How does a small helical protein hold on to a surface made mostly of β-strands? This site on the pyridoxamine 5'-phosphate oxidase family protein from Actinomadura logoneensis mixes valines and other nonpolar residues with threonines, a glutamine and arginines. A binder has to cover the greasy groups without stranding the polar ones away from water.

The target sequence: MLVDEGRDVLGRAECLELMRSVRLGRVVFTWRALPAVWPTAFVLDGRSVVFRVAAGSPVEAALRDETVVAFQTDAIEPGGERGWSVTTVGRVRAVRDPAETARLDALFPPRSPDAASERYLRLDCDRLTGTRFSASPRATATPAPLAP

The starting binder, 69 residues in three helices: GIIERLKELHRELIREVVKALPFSDAEKRSFQATANILEIVFDQISPGAARKLIAEVEEAIAYFRSLQQ

Co-folded model of the target and the binder:
């Protein structure tokens, strides 16, 4: 059980609404046995997380089809006294259907003309867990001094 | 089971990494939080994937211990 100890457990519908309220999340996976985190912009397309990776990159190689990963989003609410965290776990799949790719292009910001070719990866939100918490948000939400 | 063995070994790896590298307290907490999320991932992988990952974890443990000689 990942969440407990005085935190409010969120229902599935609220988890999905909270995920829609942010634009940045993180893929959590292993790389050479070590914990790895890939921060990325994403969209919630129906019940799936969709994000982009550079074709041919080490991240794409690590996130091959059927790789089990976690995807995590969070935010500190205005006022700084409360926050939430939503995590889903599932298998990653590359989007290969050109019609689906074209539809997803409309959901993401336009690609830079000079950007490397990118692939869409999709992760279903079948196993969601979410919590809302109150207390000192810096100690809980972002233990490392990672910027916005 | 094999998943519990994987988790035990992975926790050992995390300890060895933290001992081998100069982490600040904040970096230790972030690293540990990421490892904790990974245990959810471990609950969802196949036994075959778990065996492969166990082998990788064992090799990594040996590597990080060698850095501490």
């Amino acid at each position: 059980m990942l969440v407990d100890e005085g935190r409010d457990v969120l229902g599935r519908a609220e988890c999905l609404e909270l995920m829609r309220s942010v634009r940045l999340g993180r893929v959590v996976f292993t790389w050479r046995a070590l914990p790895a985190v890939w921060p990325t912009a994403f969209v919630l397309d129906g019940r799936s997380v969709v994000f982009r990776v550079a074709a041919g990159s080490p991240v794409e190689a690590a996130l091959r089809d059927e790789t089990v990963v976690a995807f995590q989003t969070d935010a500190i609410e205005p006022g700084g006294e409360r926050g939430w965290s939503v995590t889903t776990v599932g298998r990653v799949r590359a989007v290969r259907d050109p019609a689906e790719t074209a539809r997803l292009d409309a959901l993401f910001p336009p690609r830079s003309p000079d950007a490397a070719s990118e692939r869409y990866l999709r992760l279903d939100c079948d196993r969601l867990t979410g919590t809302r918490f109150s207390a000192s948000p810096r100690a809980t939400a972002t233990p490392a001094p990672l910027a916005p | 089971g094999i998943i519990e063995r994987l988790k035990e070994l992975h926790r050992e790896l995390i300890r060895e990494v933290v001992k081998a590298l100069p982490f600040s307290d904040a970096e230790k907490r972030s690293f540990q939080a990421t490892a904790n999320i990974l245990e959810i991932v471990f609950d969802q992988i196949s036994p075959g994937a778990a065996r492969k990952l166990i082998a990788e974890v064992e090799e990594a443990i040996a590597y990080f211990r060698s850095l501490q000689q």

All structures and binding outcomes here are computed, and none has been measured. Each step mutates the working design, the best binder so far.

We begin in helix 2. What does N36W+F42Q do?

Result: It is predicted to destabilize the complex greatly. Binder N36 has no steady partner, while F42 rests against target T30. Losing that aromatic cover may be the cost, but the mutant cannot be placed reliably, and the new tryptophan could share the blame.

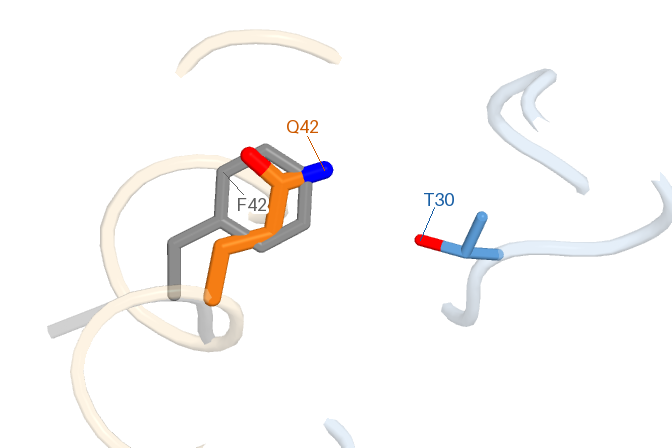
F42Q beside target T30, with the old side chain in gray, the new one in orange and the target in blue. Throughout, dashed lines are the polar contacts of just the one model drawn; only those that persist from model to model count as bonds in the text.

What about R29Y+E56I, which removes charges from helices 2 and 3?

Result: Predicted binding is far worse. Binder R29 makes no lasting contact, and E56 only grazes target R32 and A33. Such sparse contacts do not explain the loss, and no dependable bound model emerges.

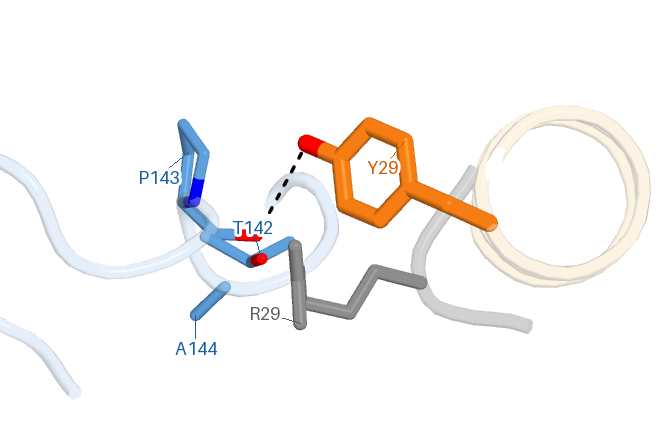
R29Y with target T142, P143 and A144.

How does H10I+I37V, in helices 1 and 2, fare?

Result: It is predicted to bind much worse, with no clear placement. Binder H10 hydrogen-bonds to the backbone of target A33 and touches P35, while binder I37 meets target V28. An isoleucine side chain cannot make that bond and valine has less reach, so either change may hurt.

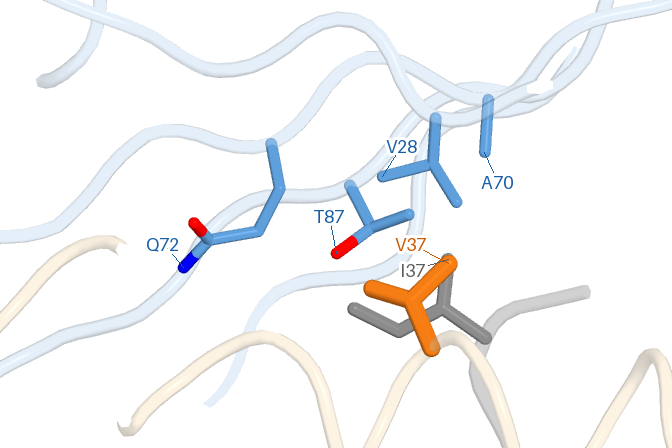
I37V among target V28, A70, Q72 and T87.

Suppose we take I40L+A49D, in helices 2 and 3. What follows?

Result: The pair is predicted to stabilize the complex greatly, and both mutations enter the working design. Binder I40 sits against target V89, whereas L40 only brushes T87 and V89. Neither alanine nor aspartate at 49 has a steady partner. The contacts leave this gain unexplained, and neither mutation can be credited alone.

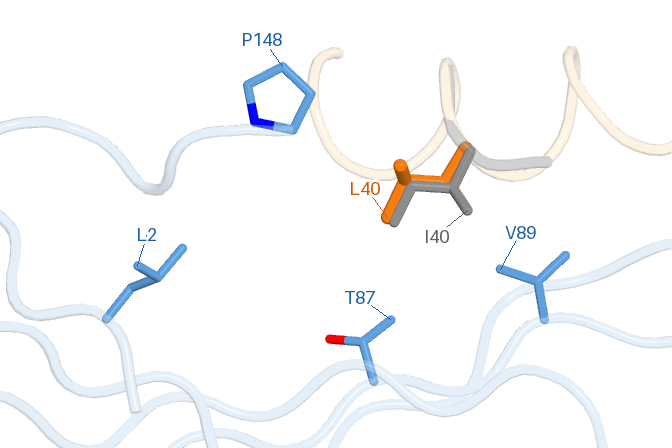
I40L with target L2, T87, V89 and P148.

What happens in helix 2 with L38I+V41T?

Result: Much worse binding is predicted. Binder T41 keeps valine's contacts with target V68, V69 and A70 and adds V89, but I38 loses leucine's contact with target T30. Binder F42 also leaves T30, and H10 lets go of target A33 and P35. Altered branching or a hydroxyl among nonpolar groups may shift the binder's seating.

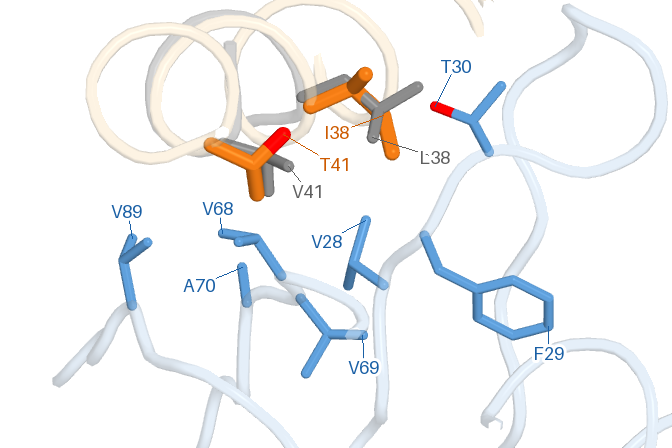
L38I+V41T facing target V28, F29, T30, V68, V69 and A70.

And I37F+L53Q, across helices 2 and 3?

Result: The complex is predicted to be strongly destabilized. Binder F37 reaches beyond target V28 to A70, Q72 and T87, and Q53 replaces leucine's packing against target T30 with a hydrogen bond. Meanwhile binder H10 loses target P35. The added contacts apparently do not repay the disturbed packing.

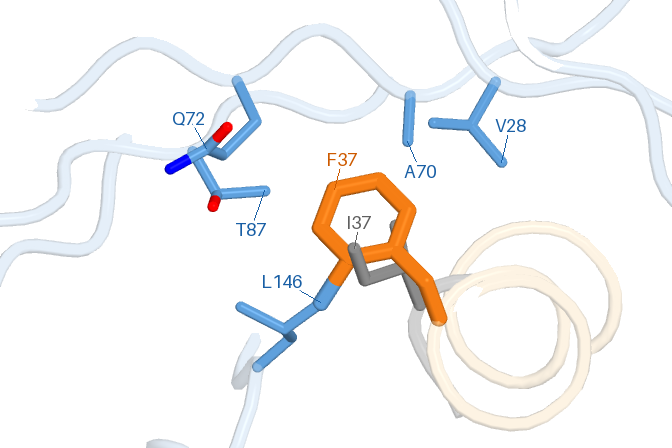
I37F among target V28, A70, Q72, T87 and L146.

What do two adjacent rings in helix 2, L40F+V41F, bring?

Result: This mutant is predicted to bind far worse, and its position is uncertain. Binder L40 hardly meets the target, but V41 already nestles against target V68, V69 and A70, where a ring plausibly lacks room.

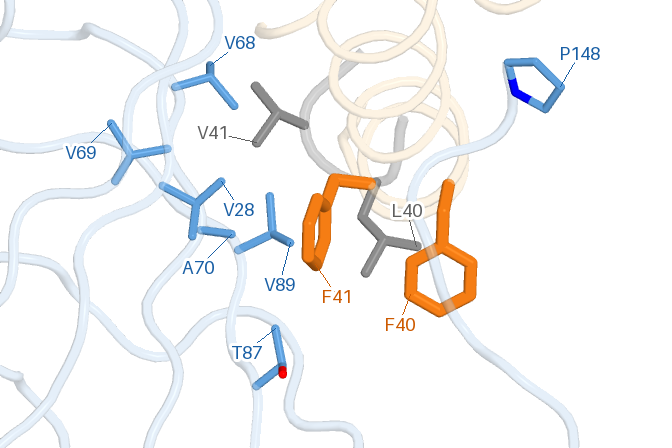
L40F+V41F with target V68, V69, A70, T87 and V89.

On the same helix, how does L38F+Q44M compare?

Result: It is predicted to destabilize the complex severely, leaving no trustworthy arrangement. Binder L38 fits among target V28, F29, T30 and P35, and Q44 hydrogen-bonds to target R127. Phenylalanine may crowd the first site, while methionine is a poor hydrogen-bond partner for the second.

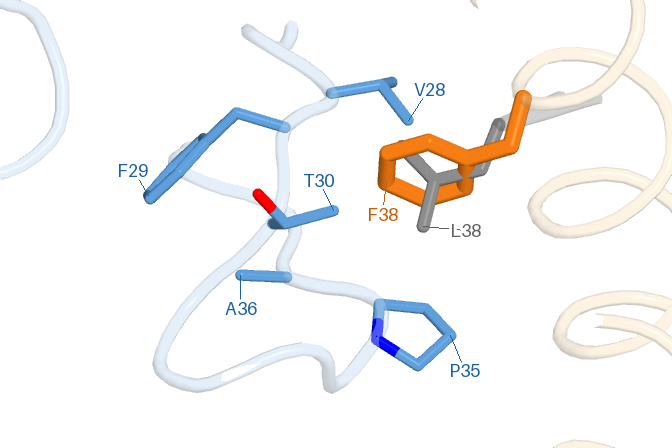
L38F among target V28, F29, T30, P35 and A36.

Where does I14K+V41L, in helices 1 and 2, lead?

Result: Predicted binding becomes much worse. Binder I14 covers target P35, a nonpolar ring that offers a lysine's charge no partner, and leucine may overfill the space at 41. Without a reliable bound structure, both remain inferences.

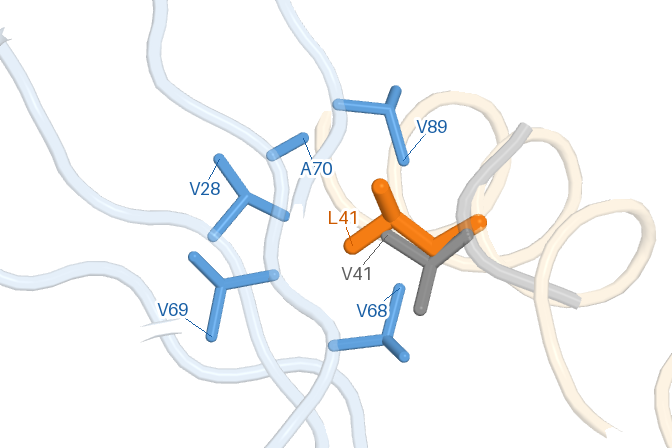
V41L, laid onto the earlier design's pose, with target V28, V68, V69, A70 and V89.

What would you expect from I37T+Q44E, both in helix 2?

Result: It is predicted to bind better and becomes the working design. Binder T37 keeps target V28 and adds a hydrogen bond to Q72. E44 still lies against target V89 and R127, now with a salt bridge to R127 and a backbone hydrogen bond to R91. Both residues seem to complement the site's polar groups.

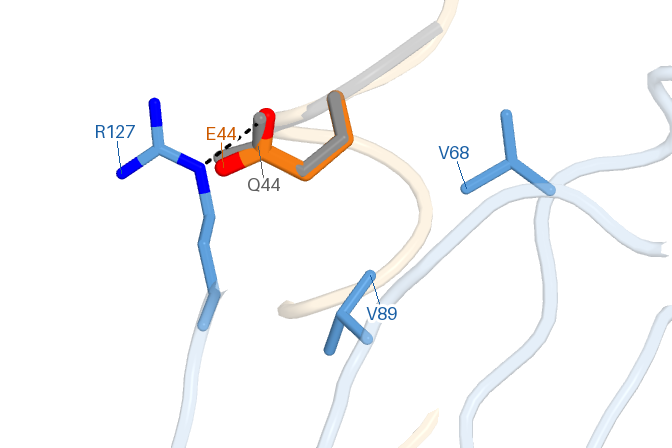
Q44E beside target V68, V89 and R127.

How about L13H+E44Q, in helices 1 and 2?

Result: A large destabilization is predicted, with no convincing placement. Binder L13 lies against target A33 and L34, and glutamine at 44 gives up the salt bridge. Since earlier designs dock with Q44, suspicion falls on the polar histidine, although this step does not isolate it.

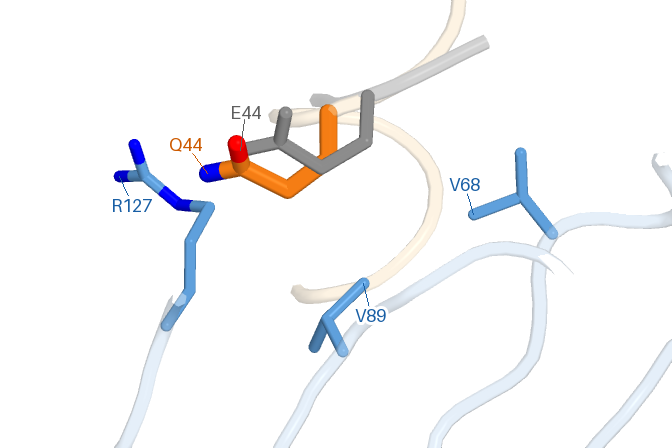
E44Q beside target V68, V89 and R127.

What does T37I+E44N do to helix 2's hold?

Result: The mutant is predicted to bind worse. Binder I37 touches target V28 and Q72 but lacks threonine's hydrogen bond. N44 hydrogen-bonds to target R127, without the salt bridge or the bond to R91. The packing partners remain, which suggests that the polar links matter.

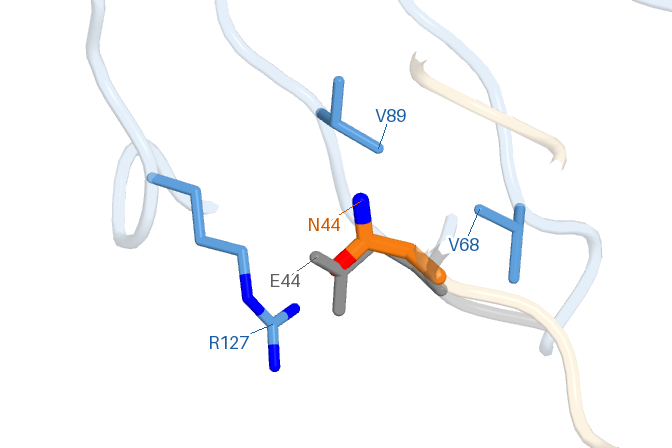
E44N with target V68, V89 and R127.

Now consider helix 3. What comes of L53Y+A60Y?

Result: The tyrosines are predicted to destabilize the complex greatly. Where binder A60 only skims target A33, Y60 packs against R32 and A33 and hydrogen-bonds to R32. Yet Y53 nearly loses target T30, binder F64 leaves target L34, and E44 loses its bond to target R91. The extra bulk may prop the surfaces apart.

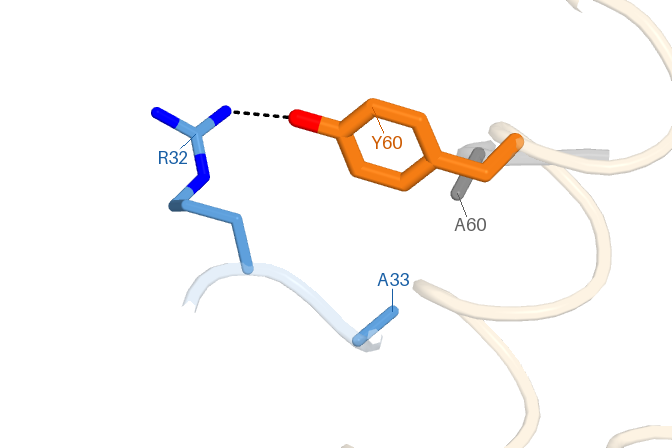
A60Y beside target R32 and A33.

Which way does F31L+L40I, in helix 2, go?

Result: It is predicted to bind far worse. Binder L31 still meets target P35, and I40 regains firm contact with target V89, but E44 loses its bond to target R91 and its packing against R127. This fits a preference for leucine at 40, though the missing ring at 31 could also matter.

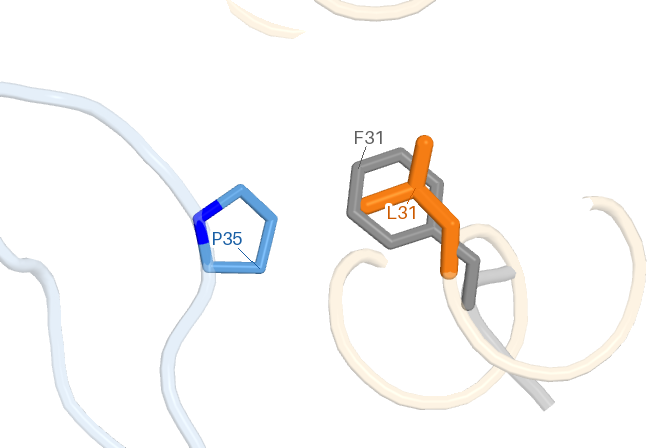
F31L next to target P35.

What of H10M+L38F, in helices 1 and 2?

Result: Modelled binding is much worse, and the bound position is unresolved. Methionine cannot replace binder H10's bond to the target A33 backbone, and phenylalanine may again be too large for leucine's place between target V28 and P35.

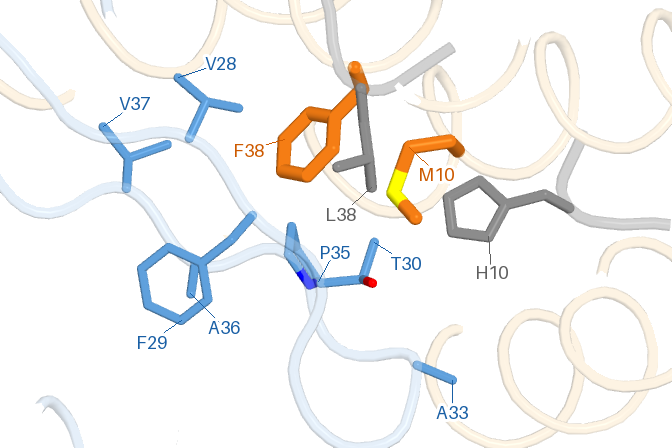
H10M+L38F with target V28, F29, T30, A33 and P35.

What if helix 2 trades two threonines, as T34F+T37L?

Result: This is predicted to destabilize the complex. Binder F34 keeps target V37 but exchanges P35 for V28. Binder L37 adds target A70 while losing the hydrogen bond to Q72. More nonpolar surface apparently fails to make up for what the threonines supply.

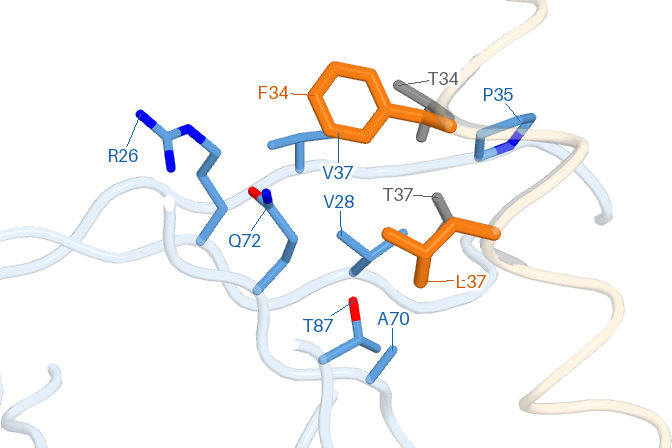
T34F+T37L with target V28, P35, V37, A70 and Q72.

How does L40E+L53Y, in helices 2 and 3, turn out?

Result: Far worse binding is predicted. Binder E40, like leucine, only grazes target T87 and V89, and also brushes T129, with no salt bridge to reward its charge. Y53 again loosens the contact with target T30. Either could be responsible.

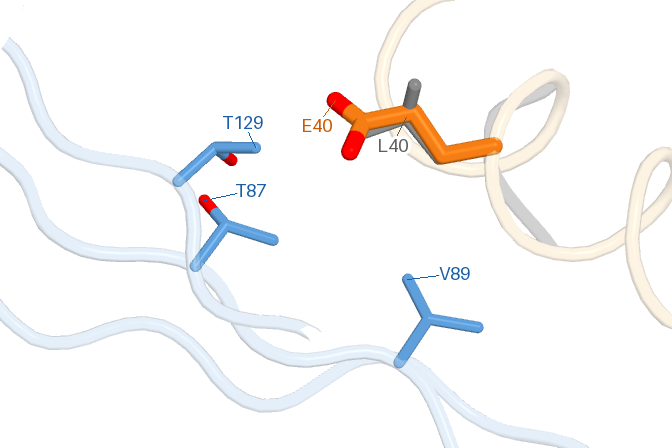
L40E near target T87, V89 and T129.

The best design overall carries I37T+I40L+Q44E+A49D. It has a confidently modelled interface and is predicted to bind far better than the start.

Its sequence: GIIERLKELHRELIREVVKALPFSDAEKRSFQATANTLELVFDEISPGDARKLIAEVEEAIAYFRSLQQ

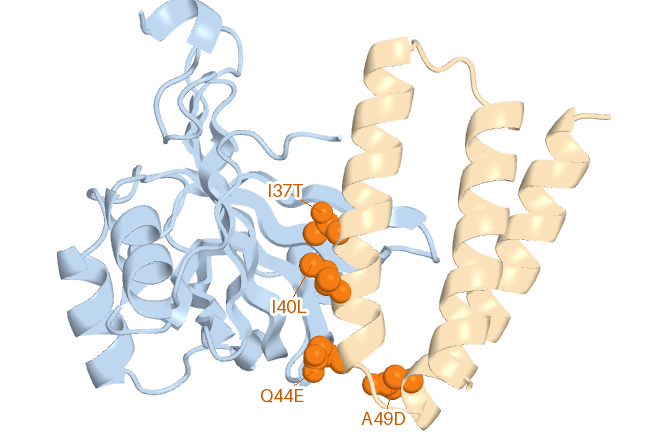
The whole final complex, with the target in pale blue, the binder in pale orange and the side chains that differ from the start as orange spheres.

So what does this target want? The predictions favor a closely fitted nonpolar center on helix 2, with binder L38 against target V28, F29, T30 and P35, and binder V41 against target V68, V69 and A70. Around it, binder I14, F31 and T34 cover target P35, F42 and L53 cover target T30, L13 and F64 meet target L34, and I45 meets target V68.

They also favor polar side chains with specific partners: binder H10 for the target A33 backbone, a small hydroxyl-bearing T37 for target Q72, and an acidic E44 for target R127. Binder L40 and D49 are favored as a pair, for reasons the contacts do not reveal.

The predictions argue against larger residues at binder positions 38 and 41, polar replacements for the nonpolar contacts, and tyrosines on the contact face of helix 3. Because every step changes two residues, these preferences at single positions remain inferences.